Engineer: The target is the mycothiol-dependent maleylpyruvate isomerase metal-binding domain-containing protein from Actinomycetes.

Target sequence: MDDRTAIWRAVHEERRRLASDLQGISPEEWQTPSLCHGWSVHDVVAHLTDSALTTRLGFVRQMVGARFDFDRANEEGVAKRKGTDPVQTLDAFRATAARTCSPPAPIATRLVEAYVHGEDIRRPLGIHHAYPMEPVMMALTYMVRASAEFGGGRERARGLRLCPPPPEGQIGDGPEVRGEPIAPLLAVSGRPTSPGELTGEGAAVLAARR

Starting minibinder sequence: MTNLEVLQEAHRMLYGLVKARGAKELEKKMNAIGKETKKVEKEKDPKKKSSRAAKLAIQTGEVHLELLRV

Here is the predicted structure of the unmutated complex.
Amino acid sequence: MDDRTAIWRAVHEERRRLASDLQGISPEEWQTPSLCHGWSVHDVVAHLTDSALTTRLGFVRQMVGARFDFDRANEEGVAKRKGTDPVQTLDAFRATAARTCSPPAPIATRLVEAYVHGEDIRRPLGIHHAYPMEPVMMALTYMVRASAEFGGGRERARGLRLCPPPPEGQIGDGPEVRGEPIAPLLAVSGRPTSPGELTGEGAAVLAARR
Amino acid sequence: MTNLEVLQEAHRMLYGLVKARGAKELEKKMNAIGKETKKVEKEKDPKKKSSRAAKLAIQTGEVHLELLRV
């Protein structure tokens, strides 16, 4: 199985797990603020749906229309997919689970999208999820190389050594940041983590860079 | 917008950004895309014109995302 097939399998499974987790949540829960600033849980699900339906050409068309403003393009995509009824938005998301549409960007960005936005939803709702080690490490590896301008975490990770539990390898050099891969992934993405999720000499440094 | 119009607008907007950042390798890619765009403008088969324009628009999008990484 090549890397593209393995990555899409992981993304598709994560989409199914998220849709299942959101089945039956209350109307009030849909309006809960996500970890993605300015977006409710409903907005994030609409964004994920739009992303899964947008072809490579469609992405370029969206960016032209938004004059290459990512925030404007994302808000327009949310508005396009967000109905008044969150159950309908969830049904649309569930229907996209097996789609392989992506922007003309490295495929690892699809893992980042799935895991970081999954946590943007789950943590405010108090939903716990077991993330697969290897695909999350692939997402983390991408994020420490990508600049913040492209939504990456390179600047936040600079000068730190991210140390997942064995047998996974370490990323970077410097003061140690220990934690399950999902925690440093969130932190380099500018999201808060729970006390104790990140340990080591570098943990406070990373937390302060939010 | 047609695929060709998307390509032409995307190329125009990004060429300026690539030049302003001095990203010479990406400028070479944008110049190559520009040359191919001129050939697509002369294409007489509407299906081939649309398909070729779409491929070049996607390549332009790739340059955009590469520019953000430098």

Analyst: All structures and outcomes here are computed predictions, untested by experiment.

Engineer: What does A10V do to the binder's predicted affinity for the target?

Analyst: Lowers it sharply, so the starting design remains the incumbent. A10, in the binder's first helix, rests against target F68. With valine, no reliable complex is predicted, so there are no new contacts to inspect. A branched side chain may be too bulky here, and valine also suits a helix less well than alanine.

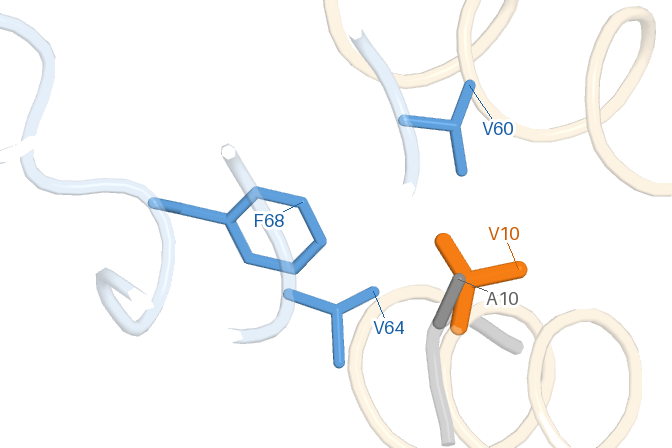
Binder mutation A10V beside target V60, V64 and F68, with the old side chain gray, the new one orange and target residues blue. The close-ups each come from a single predicted structure, whose polar contacts are dashed; the text goes by what most predictions agree on, which may be fewer bonds.

Engineer: After the L14V mutation, does predicted binding go down?

Analyst: No, it goes up, and this variant becomes the incumbent. Binder position 14, a turn further along helix 1, meets target F68 with either side chain, while binder E9 gains contact with target V64. The shorter valine may let the helix settle more comfortably while preserving a nonpolar contact with the ring.

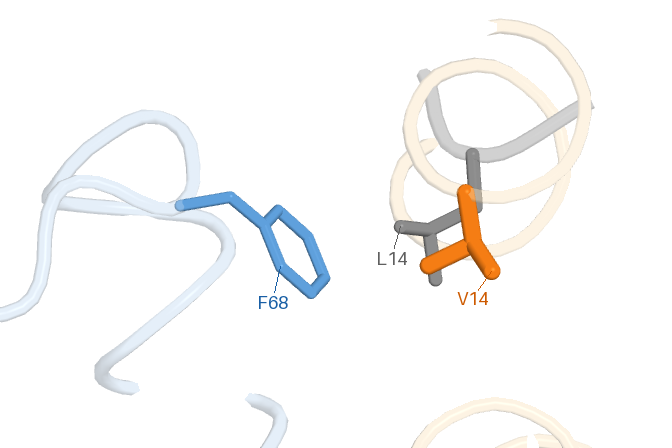
Binder mutation L14V beside target F68.

Engineer: Give me a call on L65F: keep, cut, or indifferent?

Analyst: Keep; modelled binding improves, and L65F joins L14V. In the binder's third helix, L65 lies against target F59, F70, P104 and A105. Phenylalanine retains those neighbours and reaches target P103, while binder M13 picks up target V64. In this design it may fit the aromatic and proline-rich patch better than leucine, though the added contacts need not be the cause.

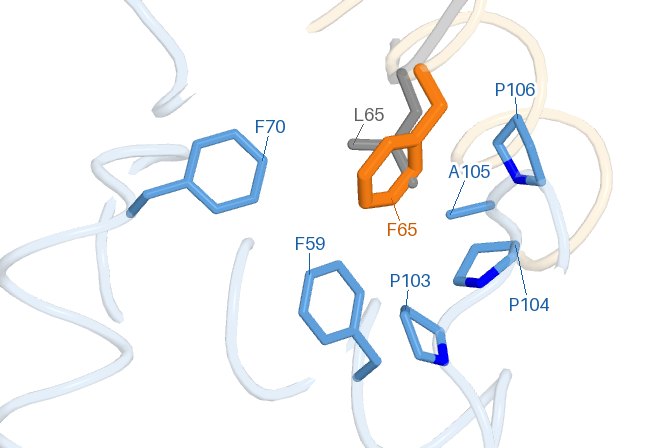
Binder mutation L65F among target F59, F70 and P103 through P106.

Engineer: Characterise the effect of L68A on binding to the target.

Analyst: Favourable: predicted binding improves, and the incumbent now carries L14V, L65F and L68A. Near the end of helix 3, binder L68 touches target F70 and F150. Alanine gives up F70, keeps F150 and meets target A146, while its backbone hydrogen-bonds to target R154 and the backbone of target S147. Binder H64, F65 and L67 also gain contact with target F150. Removing bulk probably lets this end of the helix lie closer to the target loop.

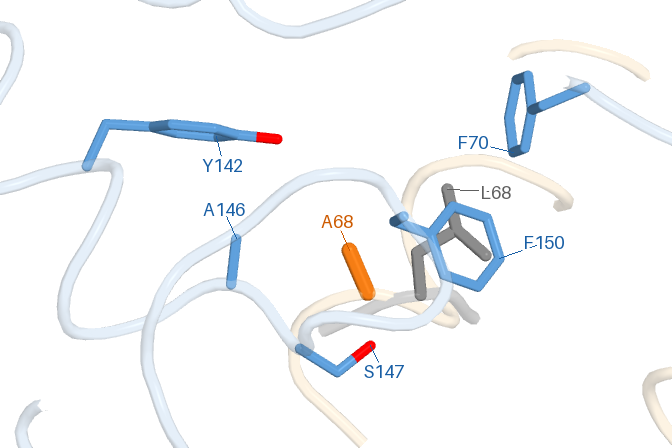
Binder mutation L68A with target F70, Y142, A146, S147 and F150.

Engineer: What does V6A do to the expected affinity?

Analyst: Nothing meaningful; it holds steady, and the incumbent keeps V6. This helix 1 valine leans on target V60 and R61, whereas alanine reaches only R61. The contact with V60 appears to contribute little.

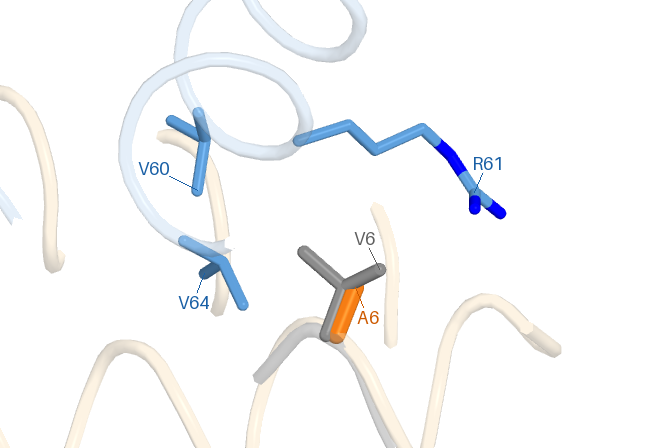
Binder mutation V6A near target V60, R61 and V64.

Engineer: Does binding weaken in the prediction after F65M?

Analyst: No, it stays level, and F65 is retained. Methionine still touches target F70, A105 and F150 but loses F59, P103 and P104, and binder M13 loses target V64. A flexible hydrophobic chain seems able to stand in for the ring despite covering less of the patch.

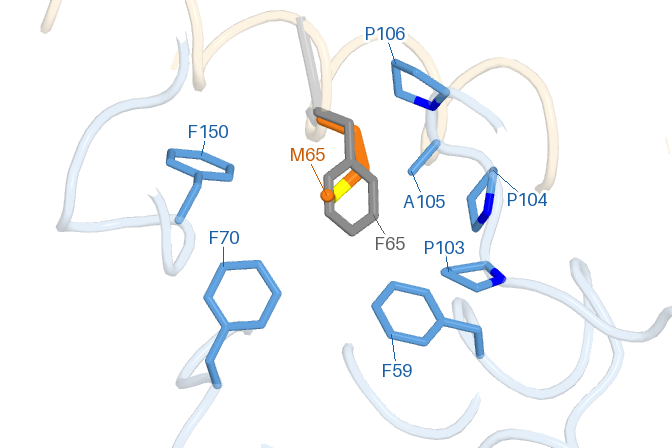
Binder mutation F65M with target F59, F70, P103 through P106 and F150.

Engineer: Keep, cut, or indifferent on F65Y?

Analyst: Indifferent; computed binding is flat, so the incumbent stands. Like phenylalanine, tyrosine contacts target F59, F70, P103, A105 and F150, but it trades target P104 for P106. The ring probably does much the same job, with the added hydroxyl accommodated at no clear gain or cost.

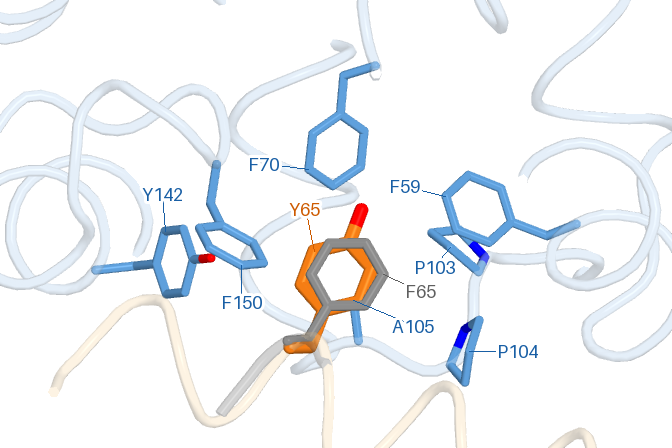
Binder mutation F65Y with target F59, F70, P103 through A105, Y142 and F150.

Engineer: How would you characterise the effect of H64Y?

Analyst: Neutral: predicted binding is essentially unaltered, and H64 stays. This helix 3 histidine sits against target F68, F70 and F150. Tyrosine keeps them and extends to target M63, but binder F65 loses its contact with F150. Either ring suits these aromatic surroundings, and the gain and loss may offset each other.

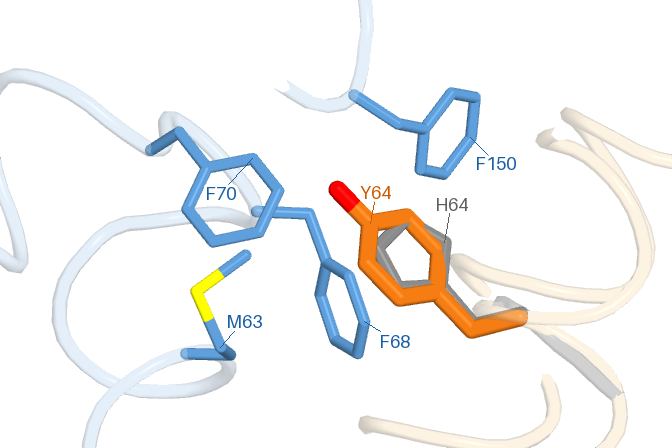
Binder mutation H64Y among target M63, F68, F70 and F150.

Engineer: What happens to modelled affinity with F65S?

Analyst: It falls steeply, and the mutation is dropped. Binder F65 spans target F59, F70, P103, P104, A105 and F150, whereas the serine variant cannot be placed on the target with confidence. A small polar side chain presumably leaves this hydrophobic patch unfilled, where methionine and tyrosine still offer substantial nonpolar surface.

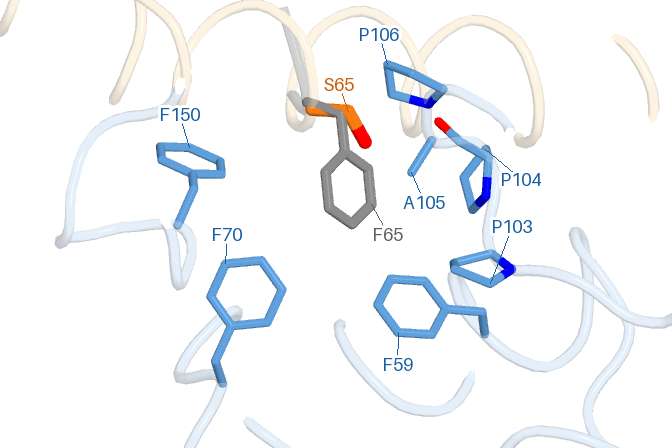
Binder mutation F65S, laid onto the incumbent's pose, with target F59, F70, P103 through P106 and F150.

Engineer: With A54Y, is binding expected to go down?

Analyst: No, it stays about level, and A54 remains. Both side chains touch target L57 from helix 3, so the much larger ring finds no new partner. Elsewhere, the backbone of binder R69 gains a hydrogen bond to target R154, while binder N3 loses one to target R61, possibly an even exchange.

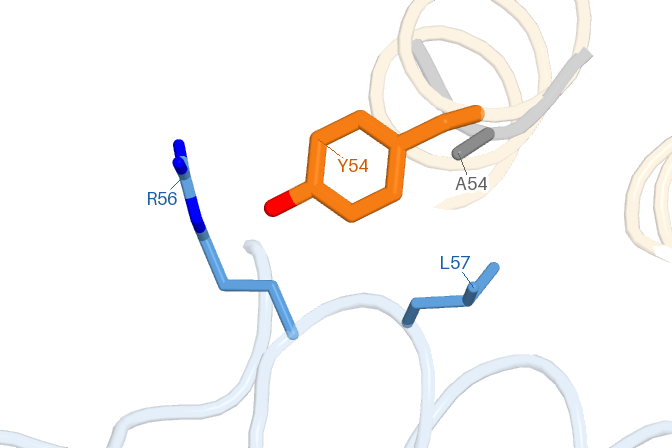
Binder mutation A54Y beside target R56 and L57.

Engineer: Your call on M13L: keep, cut, or indifferent?

Analyst: Indifferent; predicted binding is flat, so M13 stays. From helix 1, methionine contacts target V64, R67 and F68. Leucine holds R67 and F68 but loses V64, and binder E9 forms a salt bridge with target R67. That pairing brings no evident net benefit, perhaps because charges at a surface are already well satisfied by water.

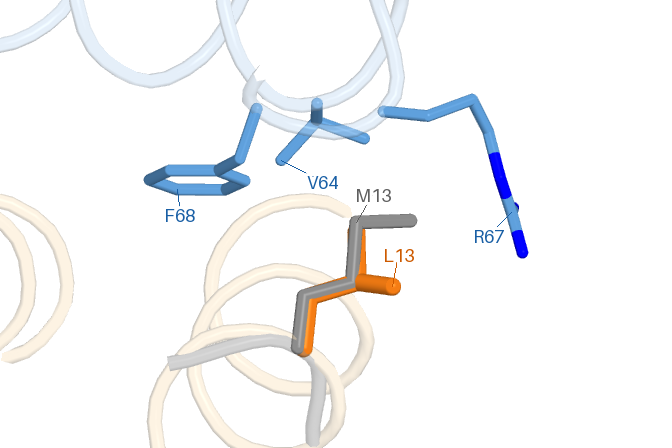
Binder mutation M13L with target V64, R67 and F68.

Engineer: Describe the effect of M1Q on binding.

Analyst: Neutral: modelled binding is much the same, and the incumbent is unchanged. M1, in the binder's opening loop, rests on target V64 and makes a backbone hydrogen bond to target R61. Glutamine only grazes those residues, which suggests that the contacts at this tip of the chain are dispensable.

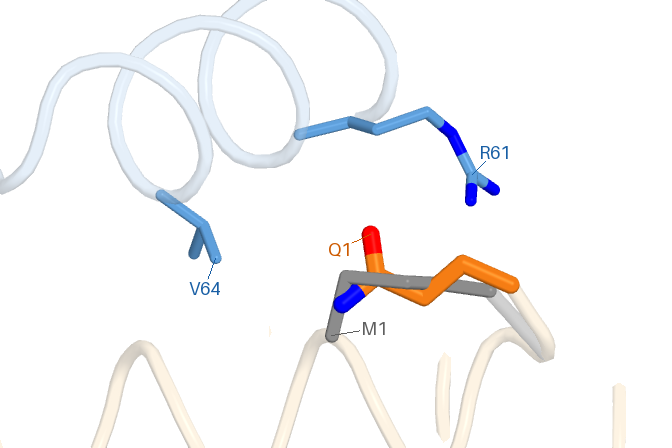
Binder mutation M1Q near target R61 and V64.

Engineer: What does V70M do to predicted affinity?

Analyst: Nothing meaningful, so V70 stays. The binder's last residue hydrogen-bonds to target R154 through its backbone, as either valine or methionine. Binder A68 loses contact with target A146 at no apparent cost. Since the bond uses the main chain, the side chain probably matters little.

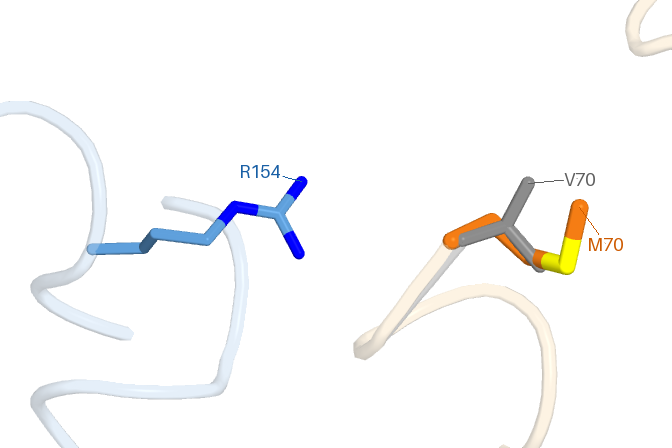
Binder mutation V70M beside target R154.

Engineer: Does computed binding drop after F65I?

Analyst: No, it holds level, and the incumbent keeps F65. Isoleucine touches only target A105, giving up F59, F70, P103, P104 and F150. The contacts do not explain why so large a loss is tolerated. Set beside serine, the result suggests that hydrophobic bulk matters more than any particular contact. Leucine does fare worse than phenylalanine, but that comparison is made without L68A.

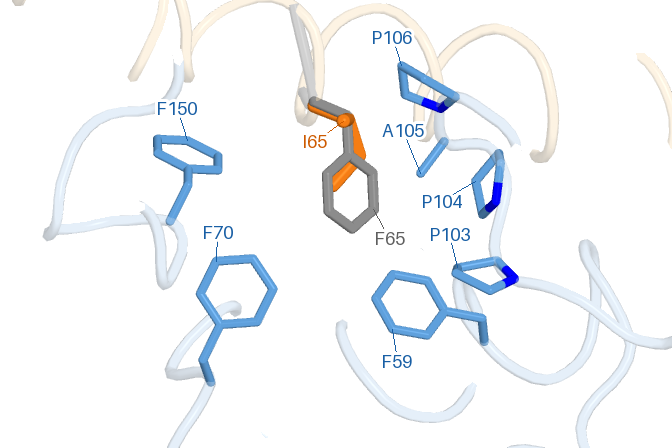
Binder mutation F65I with target F59, F70, P103 through P106 and F150.

Engineer: Is M13V a keep, a cut, or indifferent?

Analyst: Indifferent; expected binding is flat, and M13 is retained. Valine lacks methionine's reach to target V64 and R67 but still meets target F68. Methionine, leucine and valine all share that nonpolar contact, so it may be all this position needs to supply.

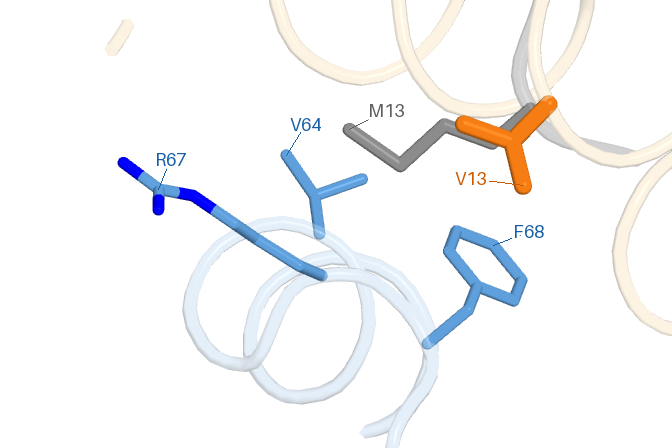
Binder mutation M13V with target V64, R67 and F68.

Engineer: Characterise what L67D does to binding.

Analyst: Strongly unfavourable: predicted binding suffers badly, and L67 stays. This helix 3 leucine lies against target F150, and with aspartate no dependable bound arrangement emerges. Placing a charge against an aromatic face could be costly, and aspartate could also destabilise the helix. The prediction does not separate these explanations.

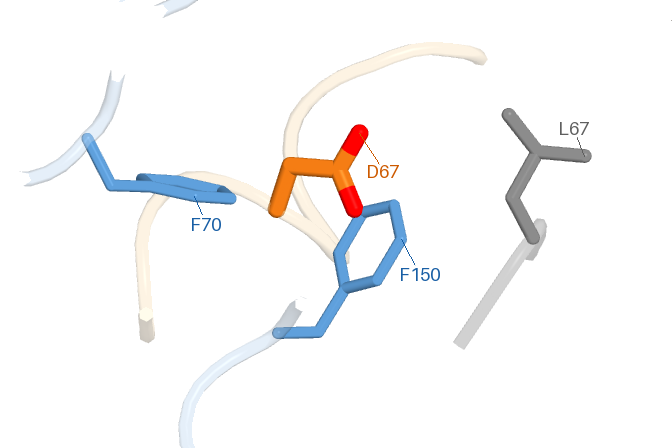
Binder mutation L67D, laid onto the incumbent's pose, with target F70 and F150.

Engineer: How does V70D change the modelled affinity?

Analyst: Hardly at all, and the mutation is not carried forward. Aspartate preserves valine's backbone hydrogen bond to target R154, while binder A68 loses target A146, as it does with V70M. The new charge forms no salt bridge, and is probably tolerated because this terminal side chain is not pressed against the target.

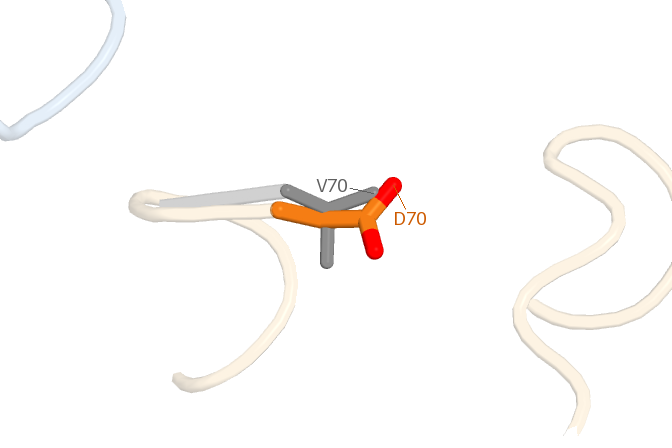
Binder mutation V70D, with no target residue near enough to be drawn.

Engineer: Which design comes out best overall?

Analyst: The incumbent carrying L14V, L65F and L68A. It is predicted to bind far better than the start, with a confidently modelled interface.

Its sequence: MTNLEVLQEAHRMVYGLVKARGAKELEKKMNAIGKETKKVEKEKDPKKKSSRAAKLAIQTGEVHFELARV

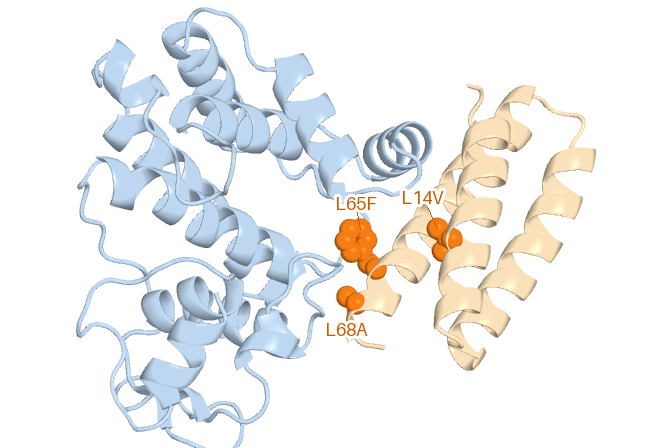
The whole final complex, with the target pale blue, the binder pale orange and the side chains that differ from the start as orange spheres.

Engineer: What does this target want from a binder?

Analyst: The predictions favour closely fitted nonpolar packing around target F68, F70 and F150. On binder helix 1, that means alanine at 10 and valine at 14 against target F68, with methionine, leucine or valine at 13. On helix 3, they favour histidine or tyrosine at 64, a sizeable hydrophobic residue such as phenylalanine at 65, and leucine at 67. At 68 they favour alanine, whose small size seems to bring the backbone within hydrogen-bonding reach of target S147 and R154.

Binder R21 also forms a salt bridge with target E149, and binder I58 lies against target R56 and L57, but no variant tests their importance. Binder positions 1, 6, 54 and 70 accept the mutations tried without benefit. The predictions argue against branched bulk at 10, a small polar residue at 65 and a negative charge at 67. More bulk or more contacts alone do not ensure better predicted binding: at 14 and 68, the smaller side chain is the favoured one.